# Side-chain changes in a nanobody against a Rhizobiaceae calcium-binding protein

The surface covered by this nanobody (VHH) was a stretch of strands and adjoining loops on a calcium-binding protein from Rhizobiaceae. Exposed hydrophobic side chains lay there among arginines and aspartates, giving the site both nonpolar and charged patches. All structures were modelled, and outcomes reflect computed assessments of the interface, not affinity measurements.

Target sequence: MANINGNNKANTLRGTSGHDDIEGRGGDDRLFGRGGNDDLEGGDGNDVLDGGGGRNDLEGGLGNDVFIFRKGKTDIDDFGRGNDTVKIDRDLGVDNFRELMALAKSVDGGEDVLIDFGRHELRFEDTKLSDLKASDFDFI

Starting nanobody: QVQLQESGGGLVQAGGSLRLSCAASGSISSDDIMGWYRQAPGKQREFVAISYDGILVPAGSVKGRFTISRDNAKNTVYLQMNSLEPEDTAVYYCNVYKDDVLYWGQGTQVTVSA

Predicted complex (target, then binder):
Amino acid sequence: MANINGNNKANTLRGTSGHDDIEGRGGDDRLFGRGGNDDLEGGDGNDVLDGGGGRNDLEGGLGNDVFIFRKGKTDIDDFGRGNDTVKIDRDLGVDNFRELMALAKSVDGGEDVLIDFGRHELRFEDTKLSDLKASDFDFI
Amino acid sequence: QVQLQESGGGLVQAGGSLRLSCAASGSISSDDIMGWYRQAPGKQREFVAISYDGILVPAGSVKGRFTISRDNAKNTVYLQMNSLEPEDTAVYYCNVYKDDVLYWGQGTQVTVSA
Repeated sequence: MANINGNNKANTLRGTSGHDDIEGRGGDDRLFGRGGNDDLEGGDGNDVLDGGGGRNDLEGGLGNDVFIFRKGKTDIDDFGRGNDTVKIDRDLGVDNFRELMALAKSVDGGEDVLIDFGRHELRFEDTKLSDLKASDFDFI
Repeated sequence: QVQLQESGGGLVQAGGSLRLSCAASGSISSDDIMGWYRQAPGKQREFVAISYDGILVPAGSVKGRFTISRDNAKNTVYLQMNSLEPEDTAVYYCNVYKDDVLYWGQGTQVTVSA
């Protein structure tokens, strides 16, 4: 378990296999939670956030952020605050936006979107299905 | 200890292409992070692209024009820059993150003339 804080410059911050809190602050940062249940906050700037495995909470902050999703259960708290992008691993069984949305459903009384891959989940908090566009996603 | 050597910078006309290379010394594994940042005069150092664990992530501002690639056998990361614009003029820095230490190269100048 680690508490890792950047500064207002470009930082690369990599957690442990345990529960980590990672805050990039300002600058164009790269945050990597690895394993465990991690909280990642990019802050200001154009950041890359990869929670890794486990159950992770990600907040991009201001700027144009990139979220990486390959496995586990991830909540993105503020998608669309800026021109954000999600990179989805095709090993999850989807190759395009239409297939991704076929797994999506509105949850929490319409407040959130859950994309359910079975063992893996991607949740967008405070987001309507109509807010998600094909241009928001890259399939890797 | 990791040492980085960038190459491939230079002067190019707008619309042109350049390919940057950065070779790292020492023991680098595929899950170590290699990448590129750039800094124009009077501006903050800006994220350009990273590579780790087989993932290649260009920044949104250069997506579609710049492509990062990596040769793990040579400990080398590349940046293919196409459709260059004067706004891409900057010193381009290679970096490596390994064992909680961030290593920076000395930079290579890219100048894009109108």

Numbering is sequential along each chain and follows no antibody scheme. In the starting model, the binder's CDR2 lay across target V48, V66, I68 and R70, while CDR1 and CDR3 met target T12, R14, R30 and F32. Framework residues Y37 and F47 covered target D28 and R30. Each trial was built on and compared with the best design so far, called the current lead.

## Trial 1: D32Y/Y52T/Y97P

With D32Y/Y52T/Y97P, predicted binding was far weaker than for the starting design. Binder Y52 in CDR2 had rested against target F32 and hydrogen-bonded to target D50, while Y97 in CDR3 had covered target T12 and R14. Binder D32 in CDR1 had no steady partner. The variant could not be placed reliably, so its contacts were unknown, but losing both interface rings was a plausible cause.

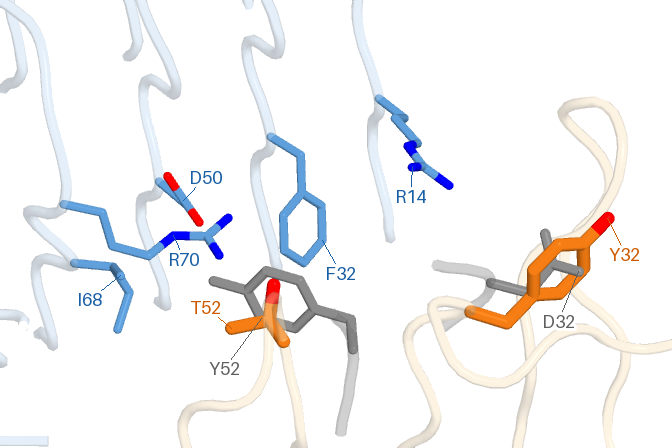
Y52T and D32Y are laid onto the earlier design's pose near target R14, F32 and D50, with old side chains in gray, new ones in orange and target residues in blue. The close-ups each come from a single predicted structure, whose polar contacts are dashed; some don't hold up in repeat predictions, and the text doesn't count them.

## Trial 2: D31W/Y52V/P58E

D31W/Y52V/P58E came out far behind in the prediction. Binder D31 in CDR1 had formed a backbone hydrogen bond with target R14, and P58 in CDR2 had only grazed target K87. No dependable binding mode emerged. Valine at binder position 52 lacked the reach and hydroxyl that tyrosine had offered target D50, although its effect could not be separated from the other changes.

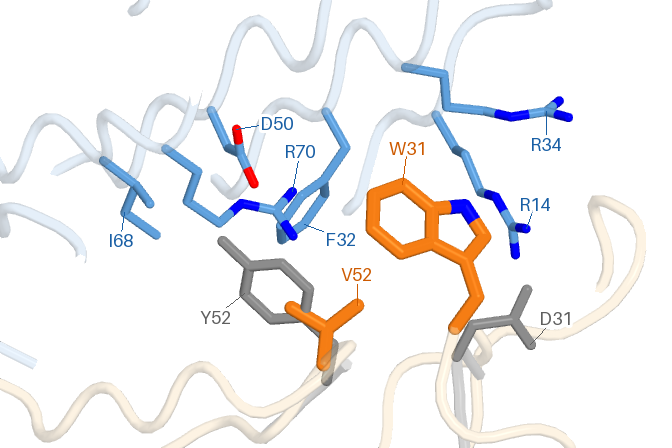
Y52V and D31W are shown with target R14, F32, R34 and D50.

## Trial 3: I50Q/L56Q

The CDR2 changes I50Q/L56Q sent computed binding sharply down. Binder I50 had sat against target R30 and V48, whereas binder L56 had merely brushed target K87. The variant's placement was uncertain, but the earlier contacts pointed to position 50, where a longer, flexible glutamine may have fitted poorly.

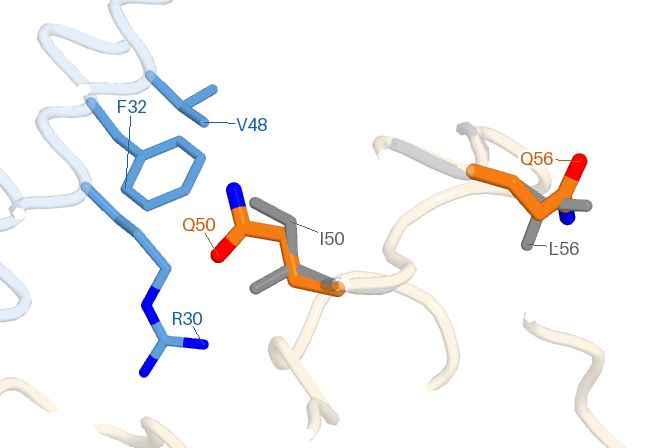
I50Q and L56Q are overlaid on the earlier design's pose with target R30, F32 and V48.

## Trial 4: Y52I/I55E/Y97V

For Y52I/I55E/Y97V, predicted affinity was much lower. Binder I55 in CDR2 had nestled against target I68, R70 and I140. Glutamate would bring a charge beside those isoleucines, probably at a cost despite the nearby arginine. The binder also lost the rings that had covered target F32 and R14, and without a reliable model of the complex, no single change could be blamed.

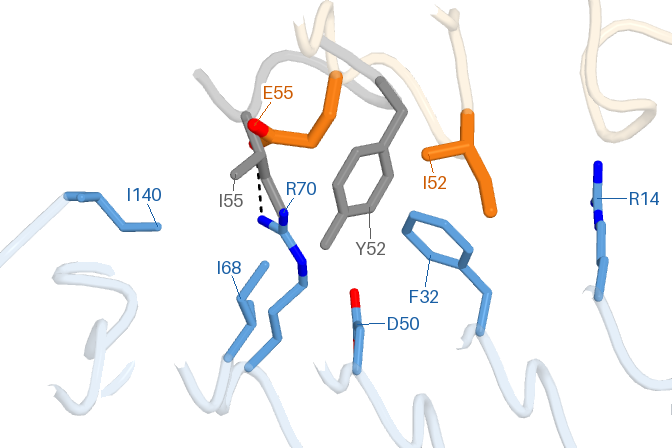
Y52I and I55E appear with target F32, D50, I68, R70 and I140.

## Trial 5: D53N/I55F/Y97R

The D53N/I55F/Y97R variant was predicted to bind far worse. Binder D53 in CDR2 had formed a salt bridge with target R70, which neutral asparagine could not preserve. Phenylalanine may have crowded target I68 and I140, and the new arginine would have faced the like charge of target R14. These remained inferences, since the variant had no well-defined position on the target.

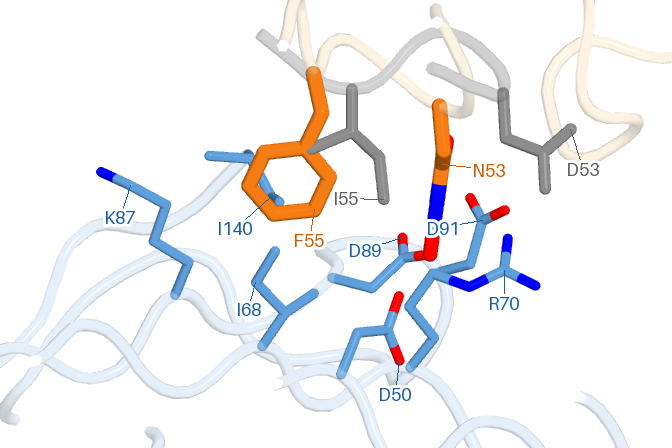
I55F and D53N are drawn with target I68, R70, K87 and I140.

## Trial 6: D31N/I50V/Y52P

After D31N/I50V/Y52P, computed binding fell steeply, and the starting design remained the current lead. The new contacts could not be established. Proline removed the binder ring that had met target F32 and D50, and it may have distorted CDR2. Valine shortened the side chain facing target R30 and V48, while the backbone bond between binder position 31 and target R14 could in principle have survived.

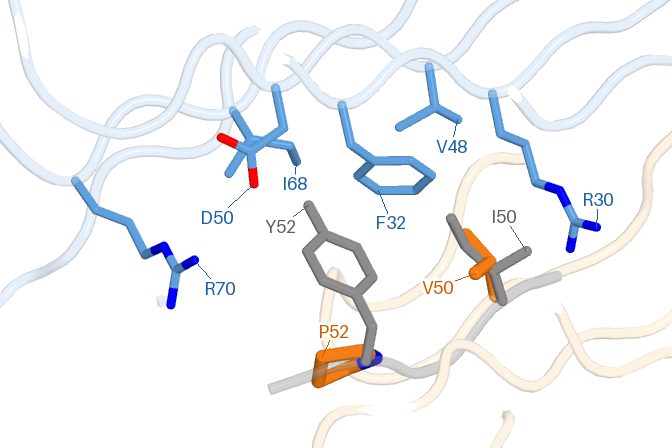
Y52P and I50V are placed on the earlier design's pose beside target R30, F32, V48 and D50.

## Trial 7: L56D/L102D

With L56D/L102D, predicted binding was stronger, and the variant became the current lead. Binder L102 in CDR3 had made only glancing contact with target T12 and R30, whereas D102 formed a salt bridge with that arginine. Binder position 56 still just skimmed target K87.

Elsewhere, binder Y37 lost its hydrogen bond to the backbone of target D28, and binder Y52 lost its packing against target D50 while keeping the hydrogen bond. The new charge pair was the likeliest source of the gain, though neither change was tested alone.

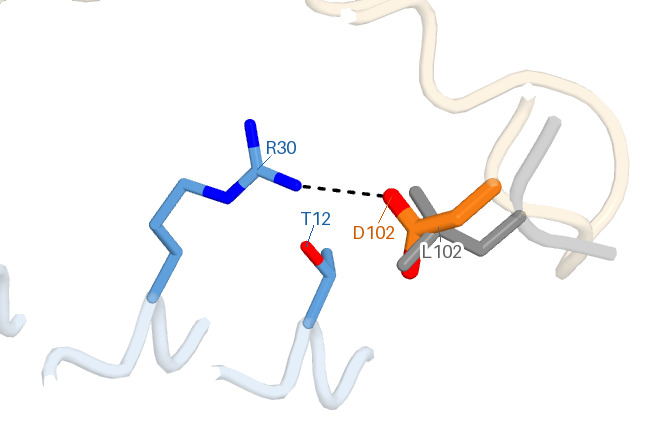
L102D is shown with target T12 and R30.

## Trial 8: Y97S/D102F

Y97S/D102F left the design far behind the current lead in the prediction. Serine was probably too small to cover target T12 and R14 as binder Y97 had, and phenylalanine could not maintain the salt bridge to target R30. Both CDR3 losses may have contributed to the lack of a credible docked arrangement.

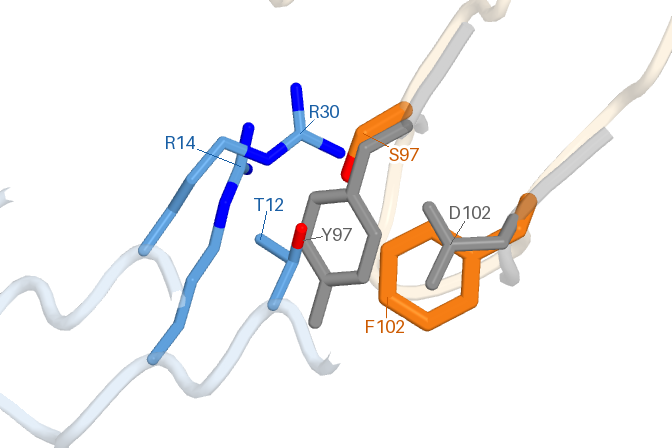
Y97S and D102F appear beside target T12, R14 and R30.

## Trial 9: Y52W/D53S/D102I

Y52W/D53S/D102I gave a much lower predicted affinity. The binder lost the aspartates that had paired with target R70 and R30. Tryptophan kept an aromatic ring available for target F32, but it was bulkier and lacked tyrosine's hydroxyl for target D50. The complex was too uncertain to show whether that mattered beyond the lost charges.

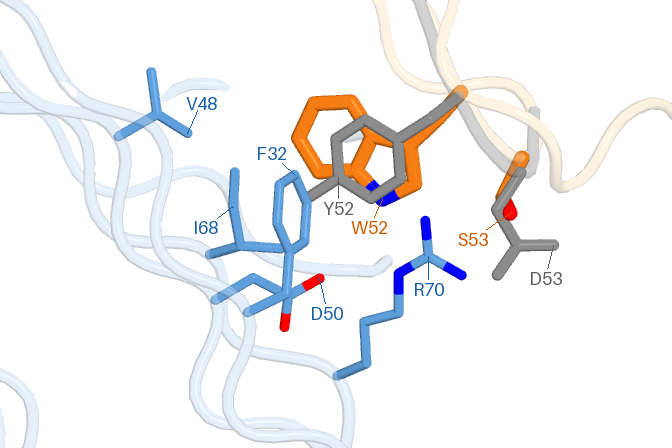
Y52W and D53S are drawn with target F32, D50 and R70.

## Trial 10: I33V/Y97F/D100N

I33V/Y97F/D100N came out ahead in the prediction, and all three changes were carried forward. In CDR1, V33 lay against target F32 as isoleucine had. Binder F97 still covered target T12 and R14, suggesting that the ring was sufficient there without a hydroxyl. In CDR3, D100 had lacked a steady partner, while N100 lightly touched target R14. These small differences did not clearly explain the gain.

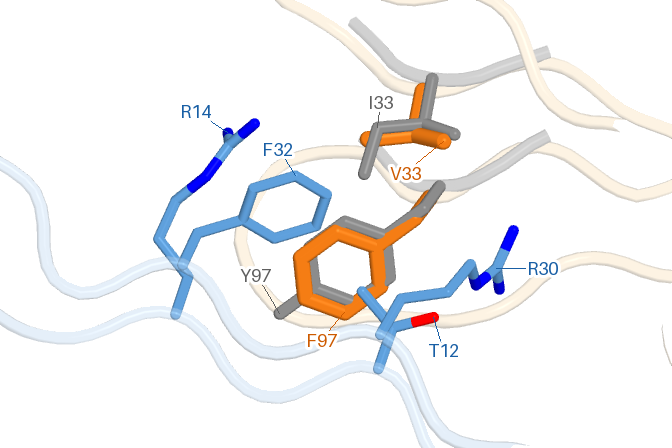
Y97F and I33V are shown with target T12, R14, R30 and F32.

## Trial 11: I50A/Y52W/P58I

For I50A/Y52W/P58I, predicted binding was far weaker. Alanine removed most of the binder side chain that had met target R30 and V48, and tryptophan may have fitted less well than tyrosine between target F32 and D50. Binder P58 had been marginal, at the edge of target K87. The variant could not be positioned with confidence, and the effect of Y52W was again entangled with other changes.

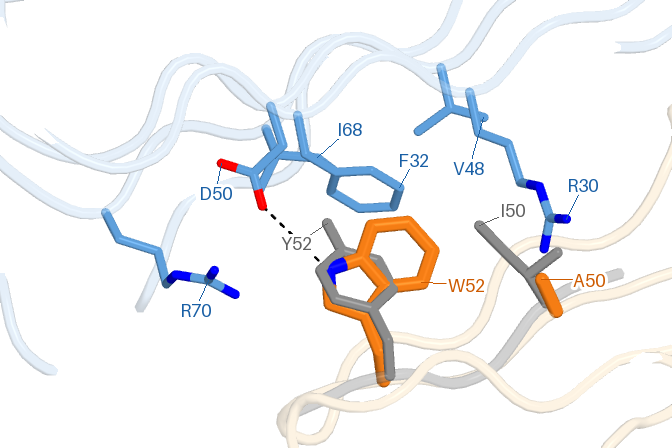
Y52W and I50A appear with target R30, F32, V48 and D50.

## Trial 12: I50Y/V57L

When I50Y/V57L was introduced, computed binding went down by a large margin. Binder V57 in CDR2 had fitted against target V48, V66 and K87, and binder I50 against target R30 and V48. Both replacements added bulk where the surfaces already met. Crowding was therefore a reasonable explanation, although there was no trustworthy structure to confirm it.

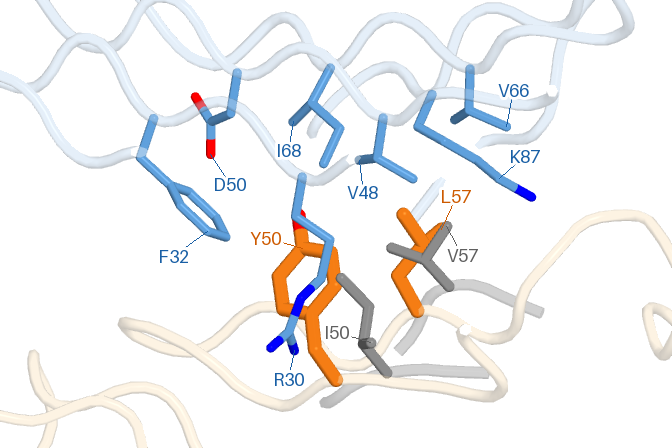
V57L and I50Y are drawn with target R30, V48, V66 and K87.

## Trial 13: S29L/I50T/P58E

The S29L/I50T/P58E variant was predicted to bind better and became the current lead. Binder T50 gave up the contact with target V48 but stayed against target R30 and added a hydrogen bond to it. Threonine is branched like isoleucine and carries a hydroxyl that can accept a bond from arginine. Binder position 29 in CDR1 had no steady contact before or after, and binder E58 lost proline's faint contact with target K87.

Elsewhere, binder V33 gained contact with target R30, binder Y37 recovered its bond to the backbone of target D28, and framework Q44 hydrogen-bonded to the backbone of target N8. I50T offered the most direct explanation, but the gain belonged to the set as a whole.

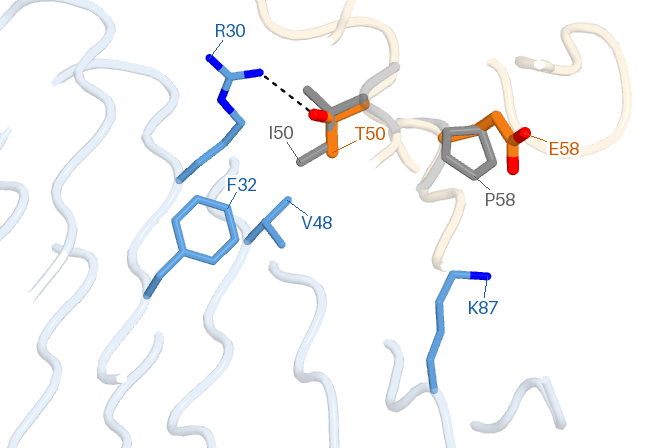
I50T and P58E are shown with target R30, V48 and K87.

## Trial 14: V33D/Y52N/F97S

With V33D/Y52N/F97S, predicted affinity was far lower. Binder V33 and Y52 had both leaned on target F32, and binder F97 had covered target T12 and R14. Small polar replacements probably stripped away much of this nonpolar contact. Although the new aspartate might have paired with target R30, no reliable complex emerged to support that possibility.

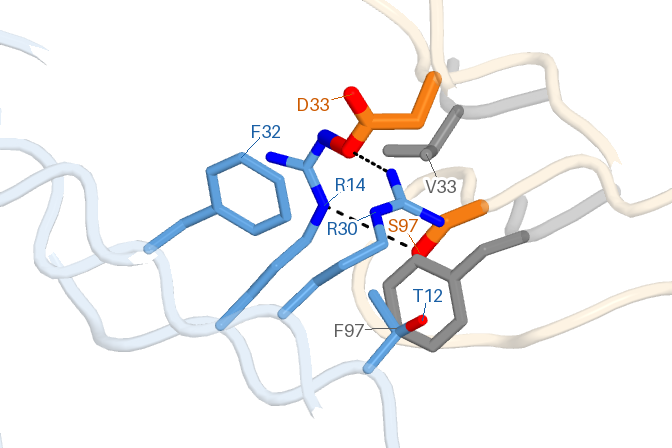
V33D and F97S appear with target T12, R14, R30 and F32.

## Trial 15: D53F/I55T/V57I

D53F/I55T/V57I was predicted to bind much worse, leaving the current lead unchanged. Phenylalanine removed the binder charge paired with target R70, threonine offered less nonpolar surface to target I68 and I140, and isoleucine added bulk beside target V66 and K87. Any of these could have contributed, as the variant's binding mode was unresolved.

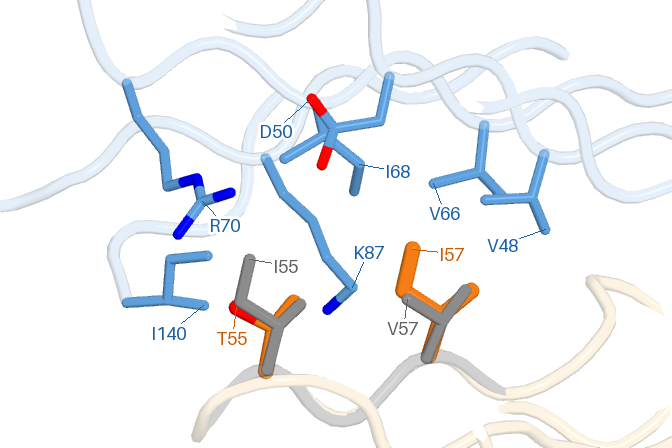
I55T and V57I are laid onto the earlier design's pose with target V66, I68, K87 and I140.

## The final design

The best design came from trial 13 and carried S29L/I33V/I50T/L56D/P58E/Y97F/D100N/L102D. Its predicted binding was far stronger than that of the starting nanobody, and its interface was modelled with confidence.

Final nanobody: QVQLQESGGGLVQAGGSLRLSCAASGSILSDDVMGWYRQAPGKQREFVATSYDGIDVEAGSVKGRFTISRDNAKNTVYLQMNSLEPEDTAVYYCNVFKDNVDYWGQGTQVTVSA

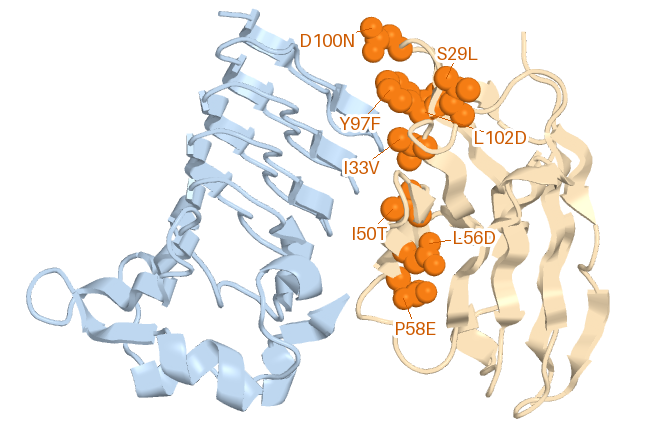
The whole final complex is shown with the target in pale blue, the binder in pale orange and side chains that differ from the start as orange spheres.

## What this target wants from a binder

The predictions favored surrounding target R30 with polar partners: hydrogen bonds from binder Y37, T50 and N95, and a salt bridge from binder D102. Complementary charges also joined binder D53 to target R70 and binder K63 to target D138. Hydrogen bonds involving the backbone linked binder D31 to target R14, binder Y37 and F47 to target D28, and binder Q44 to target N8.

For packing, the favored binder kept tyrosine at position 52 against target F32 and D50, and an aromatic ring at position 97, with or without a hydroxyl, over target T12 and R14. Modest aliphatic side chains suited the rest, with binder V33 on target F32, binder I55 on target I68 and I140, and binder V57 on target V66. Binder positions 29, 56, 58 and 100 made little or no contact and accepted changes.

The predictions disfavored combinations that replaced binder Y52, I55 or V57, removed the ring at position 97, or took away the aspartate at 53 or 102. Binder position 50 appeared selective: isoleucine and threonine were accommodated, whereas glutamine, valine, alanine and tyrosine occurred only in variants predicted to bind far worse. Because every trial combined changes, these preferences for individual positions remain inferences.